The target was an HTH araC/xylS-type domain-containing protein from Bacillales.

Target sequence: MESGAFAAFEQIKSKLENAYMDHHRIEKMAEEYGISASYLRKLFLKYTGMGPKEYHMHIQNQQACRYLTFTDYPVREIAKLCGFYEEYHFSKMFKQLNGVSPTAYRSSQRTGE

Starting antibody Fv, numbered sequentially along each chain: VH: QVQLQESGPGLVKPSETLSLTCTVSGFSVSRAPWHWVRQAPGKGLEWLGVISGSGSTDYNTPFTSRLTISVDTSKNQFSLKLSSVTAADTAVYYCARFDGATGAHWGQGTLVTVSS VL: EIVLTQSPDFQSVTPKEKVTITCRASQSVGKFLHWYQQKPDQSPKLLIKHATELMSGIPSRFSGSGSGTDFTLTINSLEAEDAATYYCQQSMTFTRTFGQGTKLEIK

The two are predicted to dock like this:
Amino acid sequence: MESGAFAAFEQIKSKLENAYMDHHRIEKMAEEYGISASYLRKLFLKYTGMGPKEYHMHIQNQQACRYLTFTDYPVREIAKLCGFYEEYHFSKMFKQLNGVSPTAYRSSQRTGE
Amino acid sequence: QVQLQESGPGLVKPSETLSLTCTVSGFSVSRAPWHWVRQAPGKGLEWLGVISGSGSTDYNTPFTSRLTISVDTSKNQFSLKLSSVTAADTAVYYCARFDGATGAHWGQGTLVTVSS
Amino acid sequence: EIVLTQSPDFQSVTPKEKVTITCRASQSVGKFLHWYQQKPDQSPKLLIKHATELMSGIPSRFSGSGSGTDFTLTINSLEAEDAATYYCQQSMTFTRTFGQGTKLEIK
């Protein structure tokens, strides 16, 4: 039971990391792996310090920062690459998590000042 | 309009460090990310890594322990160092810029041979 | 890592024939798939970006199609100058994975 739940947690965590651009219904994923959503949340909090939805968003944000740093892609394309349908929602999430807009973040990676 | 040109020694001894420089003209090196790609004789293209204009880097996984990419904004250059080379590192080395708007810009390539 | 697999590895082709080269990605790259032509002793030349966008100065006999995992480069009437090695490249990740290449020769 507990070893099976840890295996389910690890598989779900890996899926959020590898398929960060996909929409994930956390409760449905928990059911598919035979674990309750509330117990899955406890495992995520224990091993990552955040819930599974927050973890997914954390991974999306890490990838967004890398796209902004290492590419010239427009912000609307980066939003799509990170799994957001609309640039507005992406930019709002990004500013909330990073304290600056995507454009301002990118500029900080270019000028060296 | 951006032009890239590789320079450096064409022959490197095994176990030593391969060192190349890419000179950029027509565009400031600090305003874009820059790439290194190599091609072993008769083989395909292998991406090595990228550097941002501010000096942040990301390397292809097999090279993380041996590869250093750096940027020198005063000379408008970026550079590659690959340590502990073997014959498997013999390749044509390209510097490149992958611009989503205007396409891709490649240097002419420089052959580096690893031999005693 | 996203692996790109091209087919065929090699093809000997008669001028004026239609040539089709495929590229399969191990996971979806959306439309972030590009085609390059490389002639001996030359750097790669970008033919098509974003799966279907023909670059300026590239002859209209070249076209690209596909999205997601399956992509095709087509040369509708092969010319002698098209003898080269062709590579697909994905840019969805920063690793910039390339296919193994397809070498075209003239019969």
């Amino acid at each position: 039971m507990e070893s099976g739940a840890f295996a389910a947690f690890e598989q779900i965590k890996s899926k959020l990391e590898n398929a960060y651009m996909d929409h994930h219904r956390i409760e449905k994923m928990a059911e598919e792996y035979g674990i309750s959503a509330s117990y899955l949340r406890k495992l995520f909090l224990k091993y990552t310090g955040m819930g599974p939805k927050e973890y997914h968003m954390h991974i999306q944000n890490q990838q967004a920062c890398r796209y902004l740093t290492f590419t010239d892609y427009p912000v609307r394309e980066i939003a799509k690459l990170c799994g957001f349908y609309e640039e507005y929602h992406f930019s709002k999430m990004f500013k909330q998590l990073n304290g600056v807009s995507p454009t301002a973040y990118r500029s900080s990676q270019r000028t060296g000042e | 309009q951006v032009q890239l040109q590789e320079s450096g020694p064409g022959l490197v001894k095994p176990s030593e460090t391969l060192s190349l420089t890419c000179t950029v003209s027509g565009f400031s090196v600090s305003r874009a990310p820059w790439h290194w790609v190599r091609q072993a004789p008769g083989k395909g293209l292998e991406w090595l890594g990228v550097i941002s204009g501010s000096g942040s880097t990301d390397y292809n996984t097999p090279f993380t322990s041996r590869l250093t990419i750096s940027v020198d904004t005063s000379k408008n250059q970026f550079s590659l160092k690959l340590s502990s080379v073997t014959a498997a590192d013999t390749a044509v080395y390209y510097c490149a810029r992958f611009d989503g708007a205007t396409g891709a810009h490649w240097g002419q390539g420089t052959l580096v041979t690893v031999s005693s | 890592e996203i692996v790109l697999t091209q087919s065929p590895d090699f093809q000997s082709v008669t001028p004026k024939e239609k040539v089709t080269i495929t590229c399969r990605a191990s996971q979806s790259v959306g439309k972030f798939l590009h085609w390059y032509q490389q002639k001996p002793d030359q750097s790669p030349k970008l033919l098509i970006k974003h799966a279907t966008e023909l670059m300026s100065g590239i002859p209209s006999r070249f076209s690209g199609s596909g999205s997601g995992t399956d992509f095709t480069l087509t040369i509708n009437s092969l010319e002698a100058e098209d003898a080269a090695t062709y590579y697909c490249q994905q840019s969805m990740t920063f690793t910039r994975t390339f296919g193994q290449g397809t070498k075209l020769e003239i019969k």

Nothing was measured in a lab: all structures and outcomes here are computed predictions.

The first candidate carried VH D58E in CDR-H2, where Asp58 formed a salt bridge with the target's Arg66 and touched its Phe70. It ranked better than the start and became the best design so far. Glu58 kept both contacts, while VH Ser30 gained contact with target Thr111 and VH Ser52 with Phe70. The longer acid may have let the loop settle more comfortably.

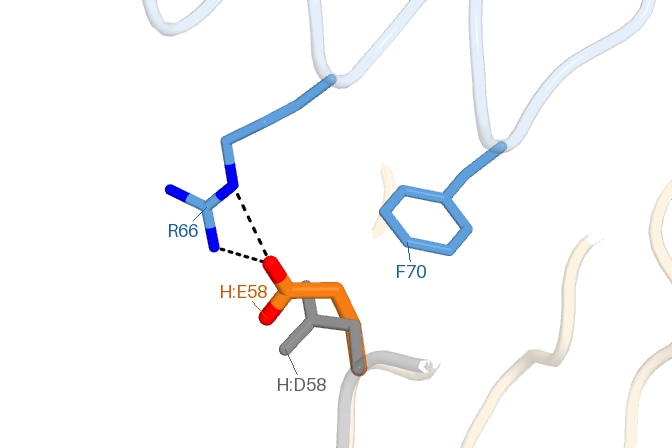
VH D58E beside target Arg66 and Phe70, with the old side chain gray, the new one orange and target residues blue. Each close-up shows one of several predicted models, with close polar atoms joined by dashes; the text counts only contacts that most of the models share.

Next came VH G100I in CDR-H3 with VL S91N in CDR-L3. Gly100 grazed target Asp72, and Ser91 hydrogen-bonded to target Tyr73 through both backbone and side chain. The pair ranked far worse than the best design so far and was dropped. The complex could not be modelled reliably; crowding by either larger residue is one possible cause.

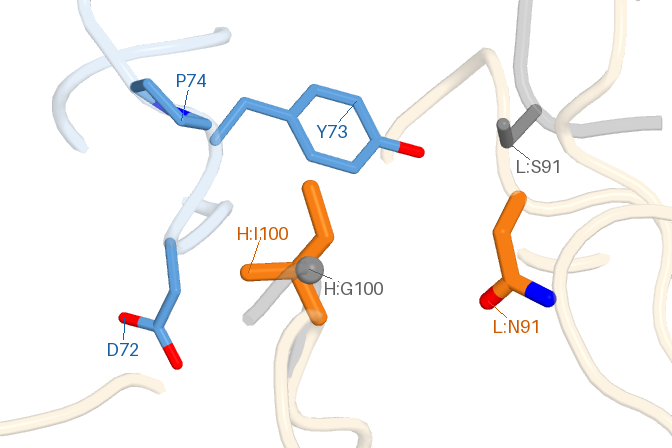
VH G100I and VL S91N with target Asp72, Tyr73 and Pro74.

VL F94V replaced a CDR-L3 ring that lay against target Arg66 and Tyr67. This candidate ranked better, and the edit was kept. Val94 touched both residues and also target Phe70, suggesting that a compact side chain fitted more neatly. Elsewhere, VL Phe32 gained contact with target Tyr73, while VH Ser30 lost target Thr111 and VL Met92 lost target Met21.

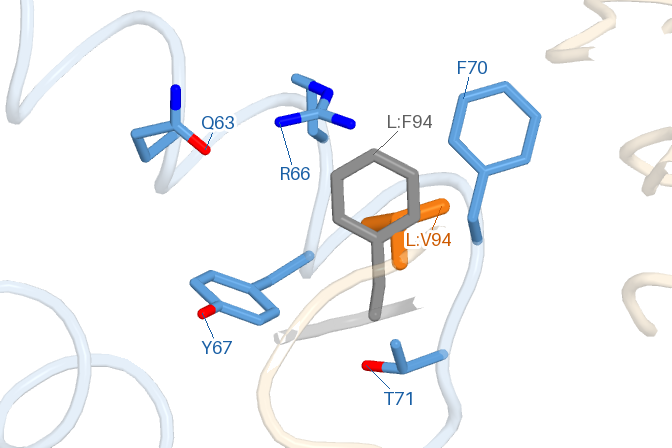
VL F94V among target Arg66, Tyr67 and Phe70.

In CDR-H2, VH S56G removed a small side chain resting on target Phe70. The ranking hardly moved, so serine stayed. Gly56 only brushed the ring, and VH Ser30 gained a hydrogen bond to the backbone of target Thr111. Serine's contact was probably minor, or its loss was offset.

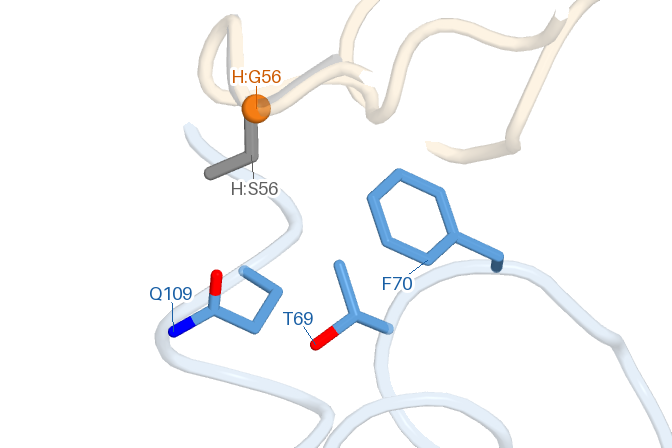
VH S56G near target Thr69, Phe70 and Gln109.

VH S56F put an aromatic ring in place of the same serine beside target Phe70. It ranked worse and was set aside. Phe56 reached target Thr69 and Gln109 as well as Phe70, but a rigid, nonpolar ring may have suited those polar neighbours poorly.

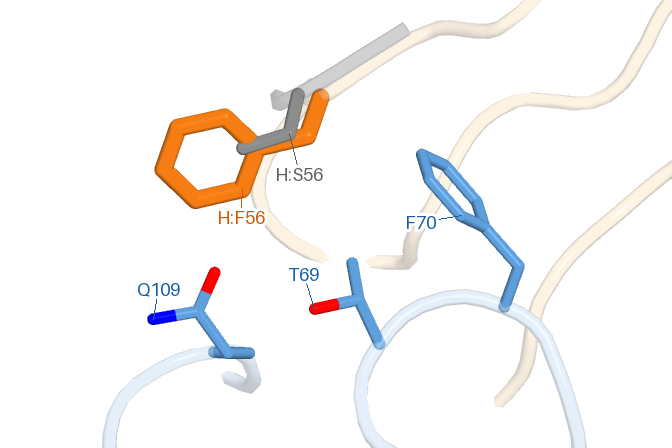
VH S56F with target Thr69, Phe70 and Gln109.

Another CDR-H2 serine touching target Phe70 was changed by VH S52Y. The candidate ranked far worse, and Ser52 remained. No dependable binding arrangement emerged, perhaps because tyrosine needed more room than the surroundings of Phe70 offered.

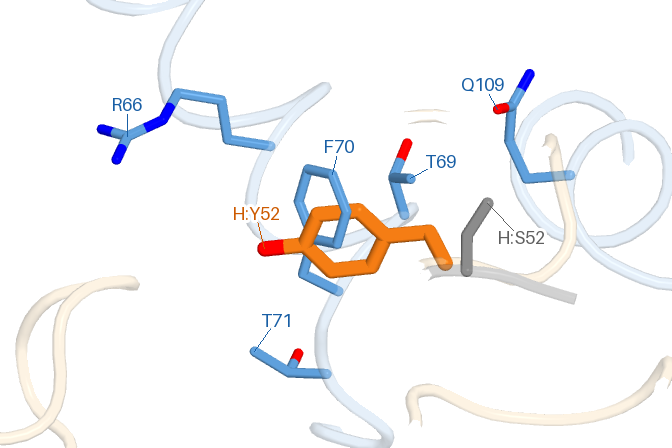
VH S52Y laid onto the earlier design's pose, near target Thr69, Phe70 and Thr71.

VH V50M lengthened a CDR-H2 side chain that also met target Phe70. This ranked far worse and was discarded. Met50 still touched Phe70, so the contacts alone did not explain the drop.

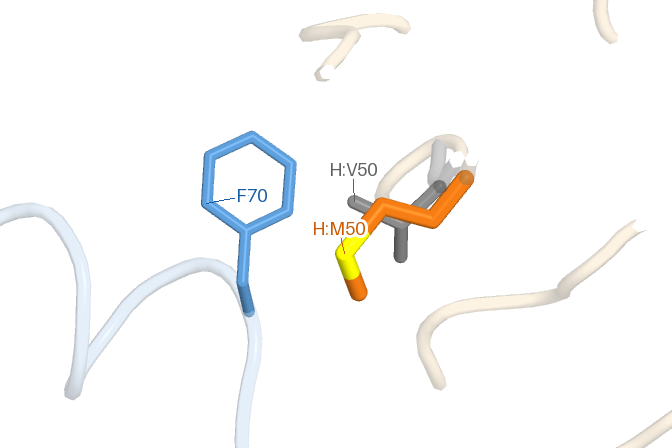
VH V50M beside target Phe70.

With VH V50F, that valine against target Phe70 became aromatic. Again the candidate ranked far worse, leaving valine in place. This time the antibody could not be placed with confidence. Together with the methionine result, this suggested that the position needed valine's short, branched shape as well as its hydrophobicity.

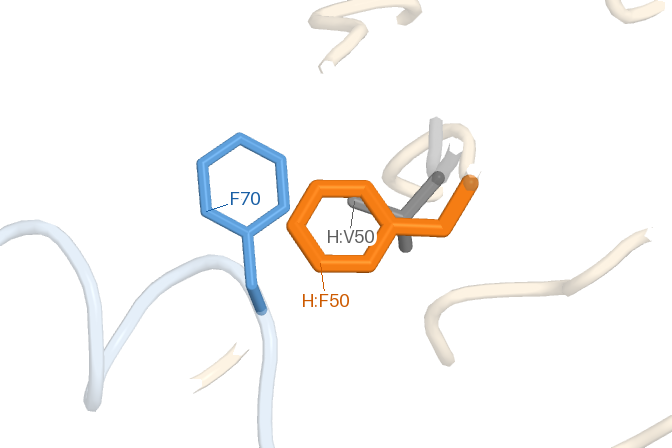
VH V50F beside target Phe70.

In CDR-H1, VH R31V replaced an arginine whose backbone hydrogen-bonded to target Arg110. It ranked worse and was not kept. Val31 preserved the bond, and VH Ser54 gained contact with Arg110, so no lost contact accounted for the result. A long, polar side chain may simply have suited this loop better.

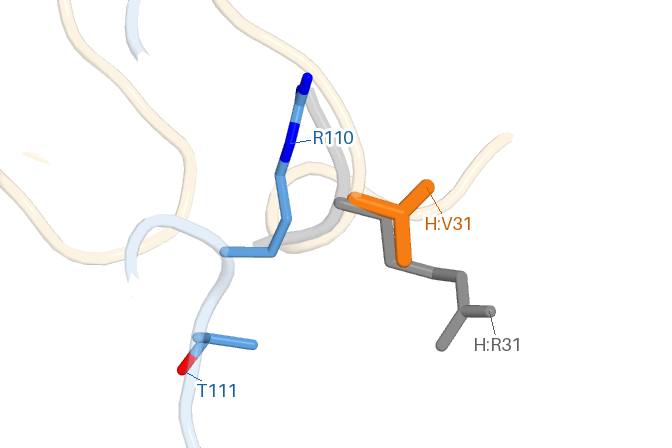
VH R31V with target Arg110 and Thr111.

VH S52T and VH S54R were tried together in CDR-H2. Ser52 touched target Phe70, while Ser54 nestled against target Gln109, hydrogen-bonding to its backbone and side chain. The combination ranked worse, and both serines stayed. Thr52 touched target Thr69 and Phe70. Arg54 bonded to the backbone of target Ser108 and lay against Gln109 and Gly112, but the hydrogen bonds to Gln109 disappeared, as did the contact between VL Val94 and target Tyr67. Losing those bonds was a plausible cost, though neither edit was tested alone.

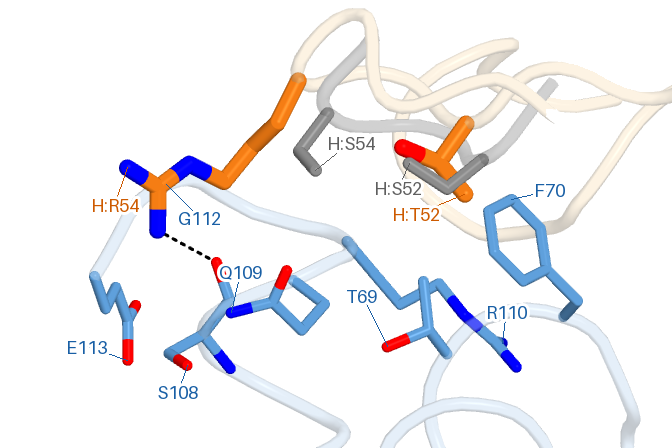
VH S52T and S54R near target Thr69, Phe70, Ser108, Gln109 and Gly112.

VL V94Y returned a ring to the CDR-L3 position where valine met target Arg66, Tyr67 and Phe70. Tyrosine ranked worse, so valine was retained. Tyr94 kept those contacts and added a hydrogen bond to Arg66. As with phenylalanine earlier, bulk seemed to be a liability here.

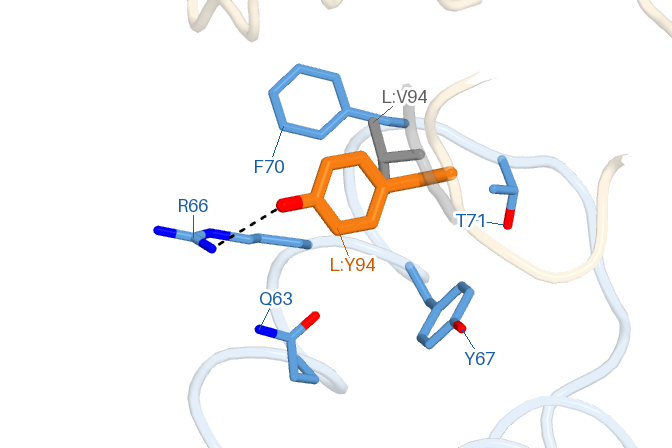
VL V94Y among target Arg66, Tyr67 and Phe70.

The next candidate combined VH R97H in CDR-H3 with VL M92I in CDR-L3. Arg97 formed a salt bridge with target Asp72; Met92 touched target Leu81 and bonded through its backbone to target Tyr67. The pair ranked about level with the best design so far and was not adopted. His97 only skimmed Asp72, while Ile92 kept methionine's contacts. Either the bridge mattered little or isoleucine compensated for it.

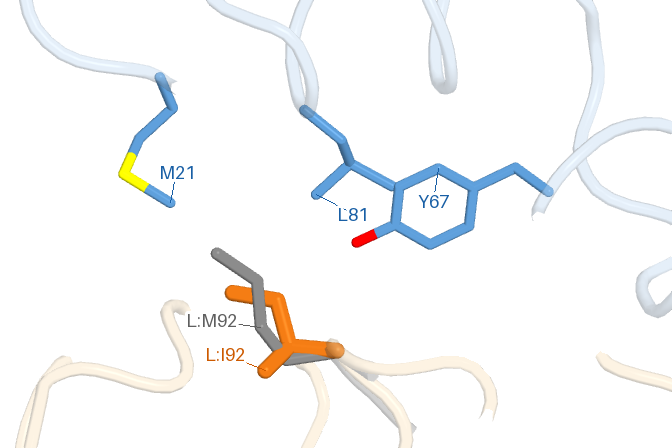
VL M92I with target Met21, Tyr67 and Leu81.

VL S91G removed the CDR-L3 hydroxyl that hydrogen-bonded to target Tyr73. The ranking was essentially unchanged, and Ser91 stayed. Gly91 retained the backbone bond to Tyr73, suggesting that the side-chain bond was dispensable.

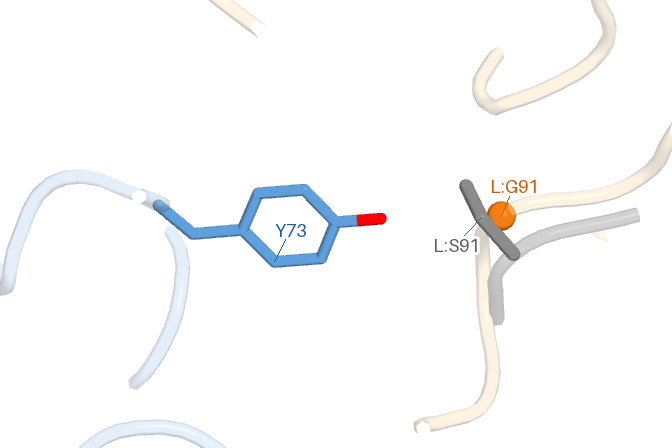
VL S91G beside target Tyr73.

VH R97Y revisited the CDR-H3 arginine paired with target Asp72. This one ranked worse and was dropped. Tyr97 replaced the salt bridge with a hydrogen bond. Because the histidine candidate had lost the bridge without falling behind, tyrosine's size or shape may have mattered more than the missing charge.

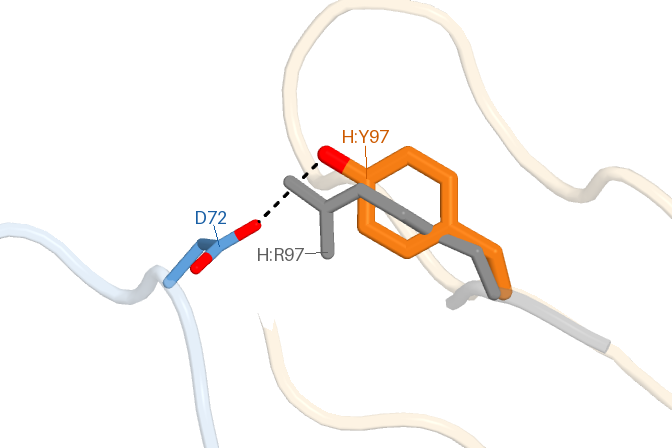
VH R97Y beside target Asp72.

VH S56R in CDR-H2 came with VL F32Y in CDR-L1. Ser56 touched target Phe70, and Phe32 lay against target Tyr73 and Leu81. The candidate ranked better, and both edits were carried forward. Arg56 contacted target Thr69 and Phe70 and hydrogen-bonded to Gln109, which phenylalanine's side chain could not do there. Tyr32 kept its ring contacts and added a hydrogen bond to target Glu77. Each edit preserved packing while finding a polar partner, so either or both could have helped.

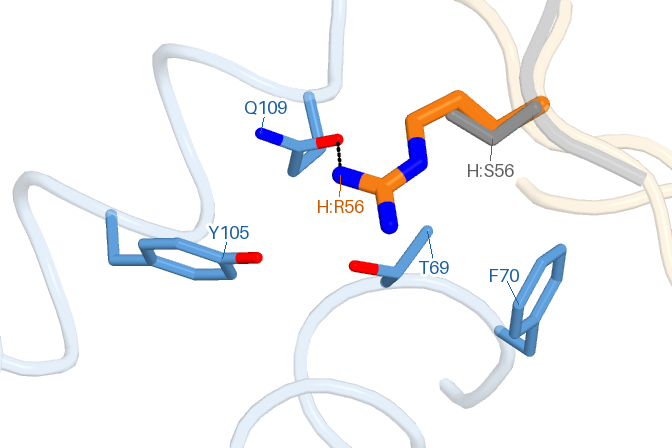
VH S56R with target Thr69, Phe70, Tyr105 and Gln109.

VH G100S added a small side chain to a CDR-H3 position that by then had no consistent target contact. It ranked about the same, so glycine remained. Ser100 bonded to target Asp72 through backbone and side chain and touched Tyr73, but VH Arg97 lost its salt bridge to Asp72. One interaction apparently replaced another.

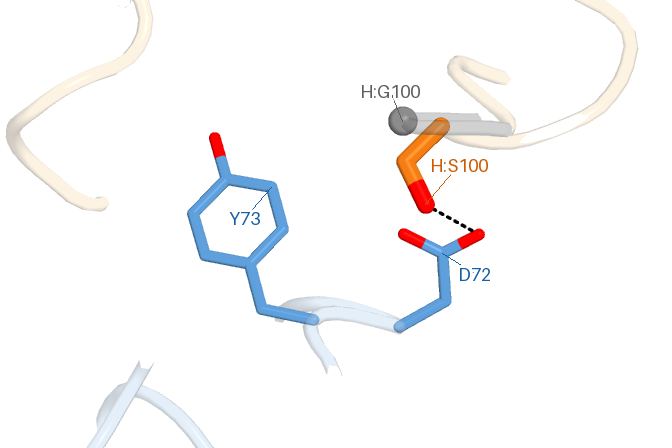
VH G100S near target Asp72 and Tyr73.

The best design overall carried VH S56R and D58E with VL F32Y and F94V, and it ranked far better than the start, with a confidently predicted interface.

Final sequences: VH: QVQLQESGPGLVKPSETLSLTCTVSGFSVSRAPWHWVRQAPGKGLEWLGVISGSGRTEYNTPFTSRLTISVDTSKNQFSLKLSSVTAADTAVYYCARFDGATGAHWGQGTLVTVSS VL: EIVLTQSPDFQSVTPKEKVTITCRASQSVGKYLHWYQQKPDQSPKLLIKHATELMSGIPSRFSGSGSGTDFTLTINSLEAEDAATYYCQQSMTVTRTFGQGTKLEIK

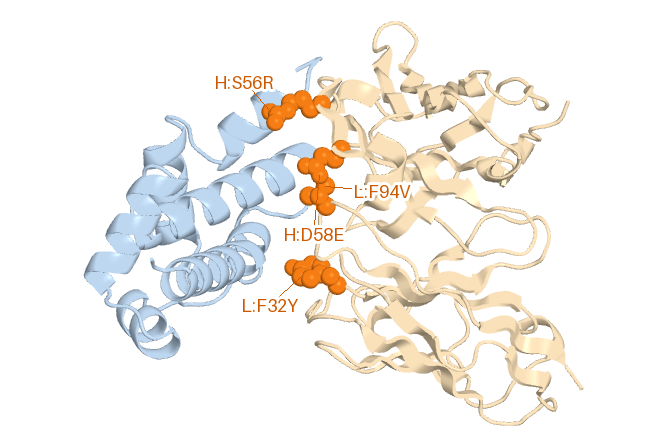
The final complex, with the target pale blue, the binder pale orange and side chains that differ from the start as orange spheres.

For this target, the predictions favored a close fit around its Phe70, using compact residues at VH Pro33, Val50 and Ser52 and at VL Val94. Around that centre they favored polar partners: VH Glu58 for target Arg66, and probably VH Ser54 for target Gln109. VH Arg56 and VL Tyr32 were favored as a pair, combining packing with hydrogen bonds to target Gln109 and Glu77, respectively. Arginine was preferred over valine at VH 31 and over tyrosine at VH 97, while glycine and serine both served at VH 100 and VL 91.

The main things to avoid were bulk at VH 50 and 52, aromatic rings at VH 56 and VL 94, and larger residues at VH 100 and VL 91 together. Extra contacts alone did not reliably improve predicted binding; the side chain's shape and polarity apparently had to suit the site too.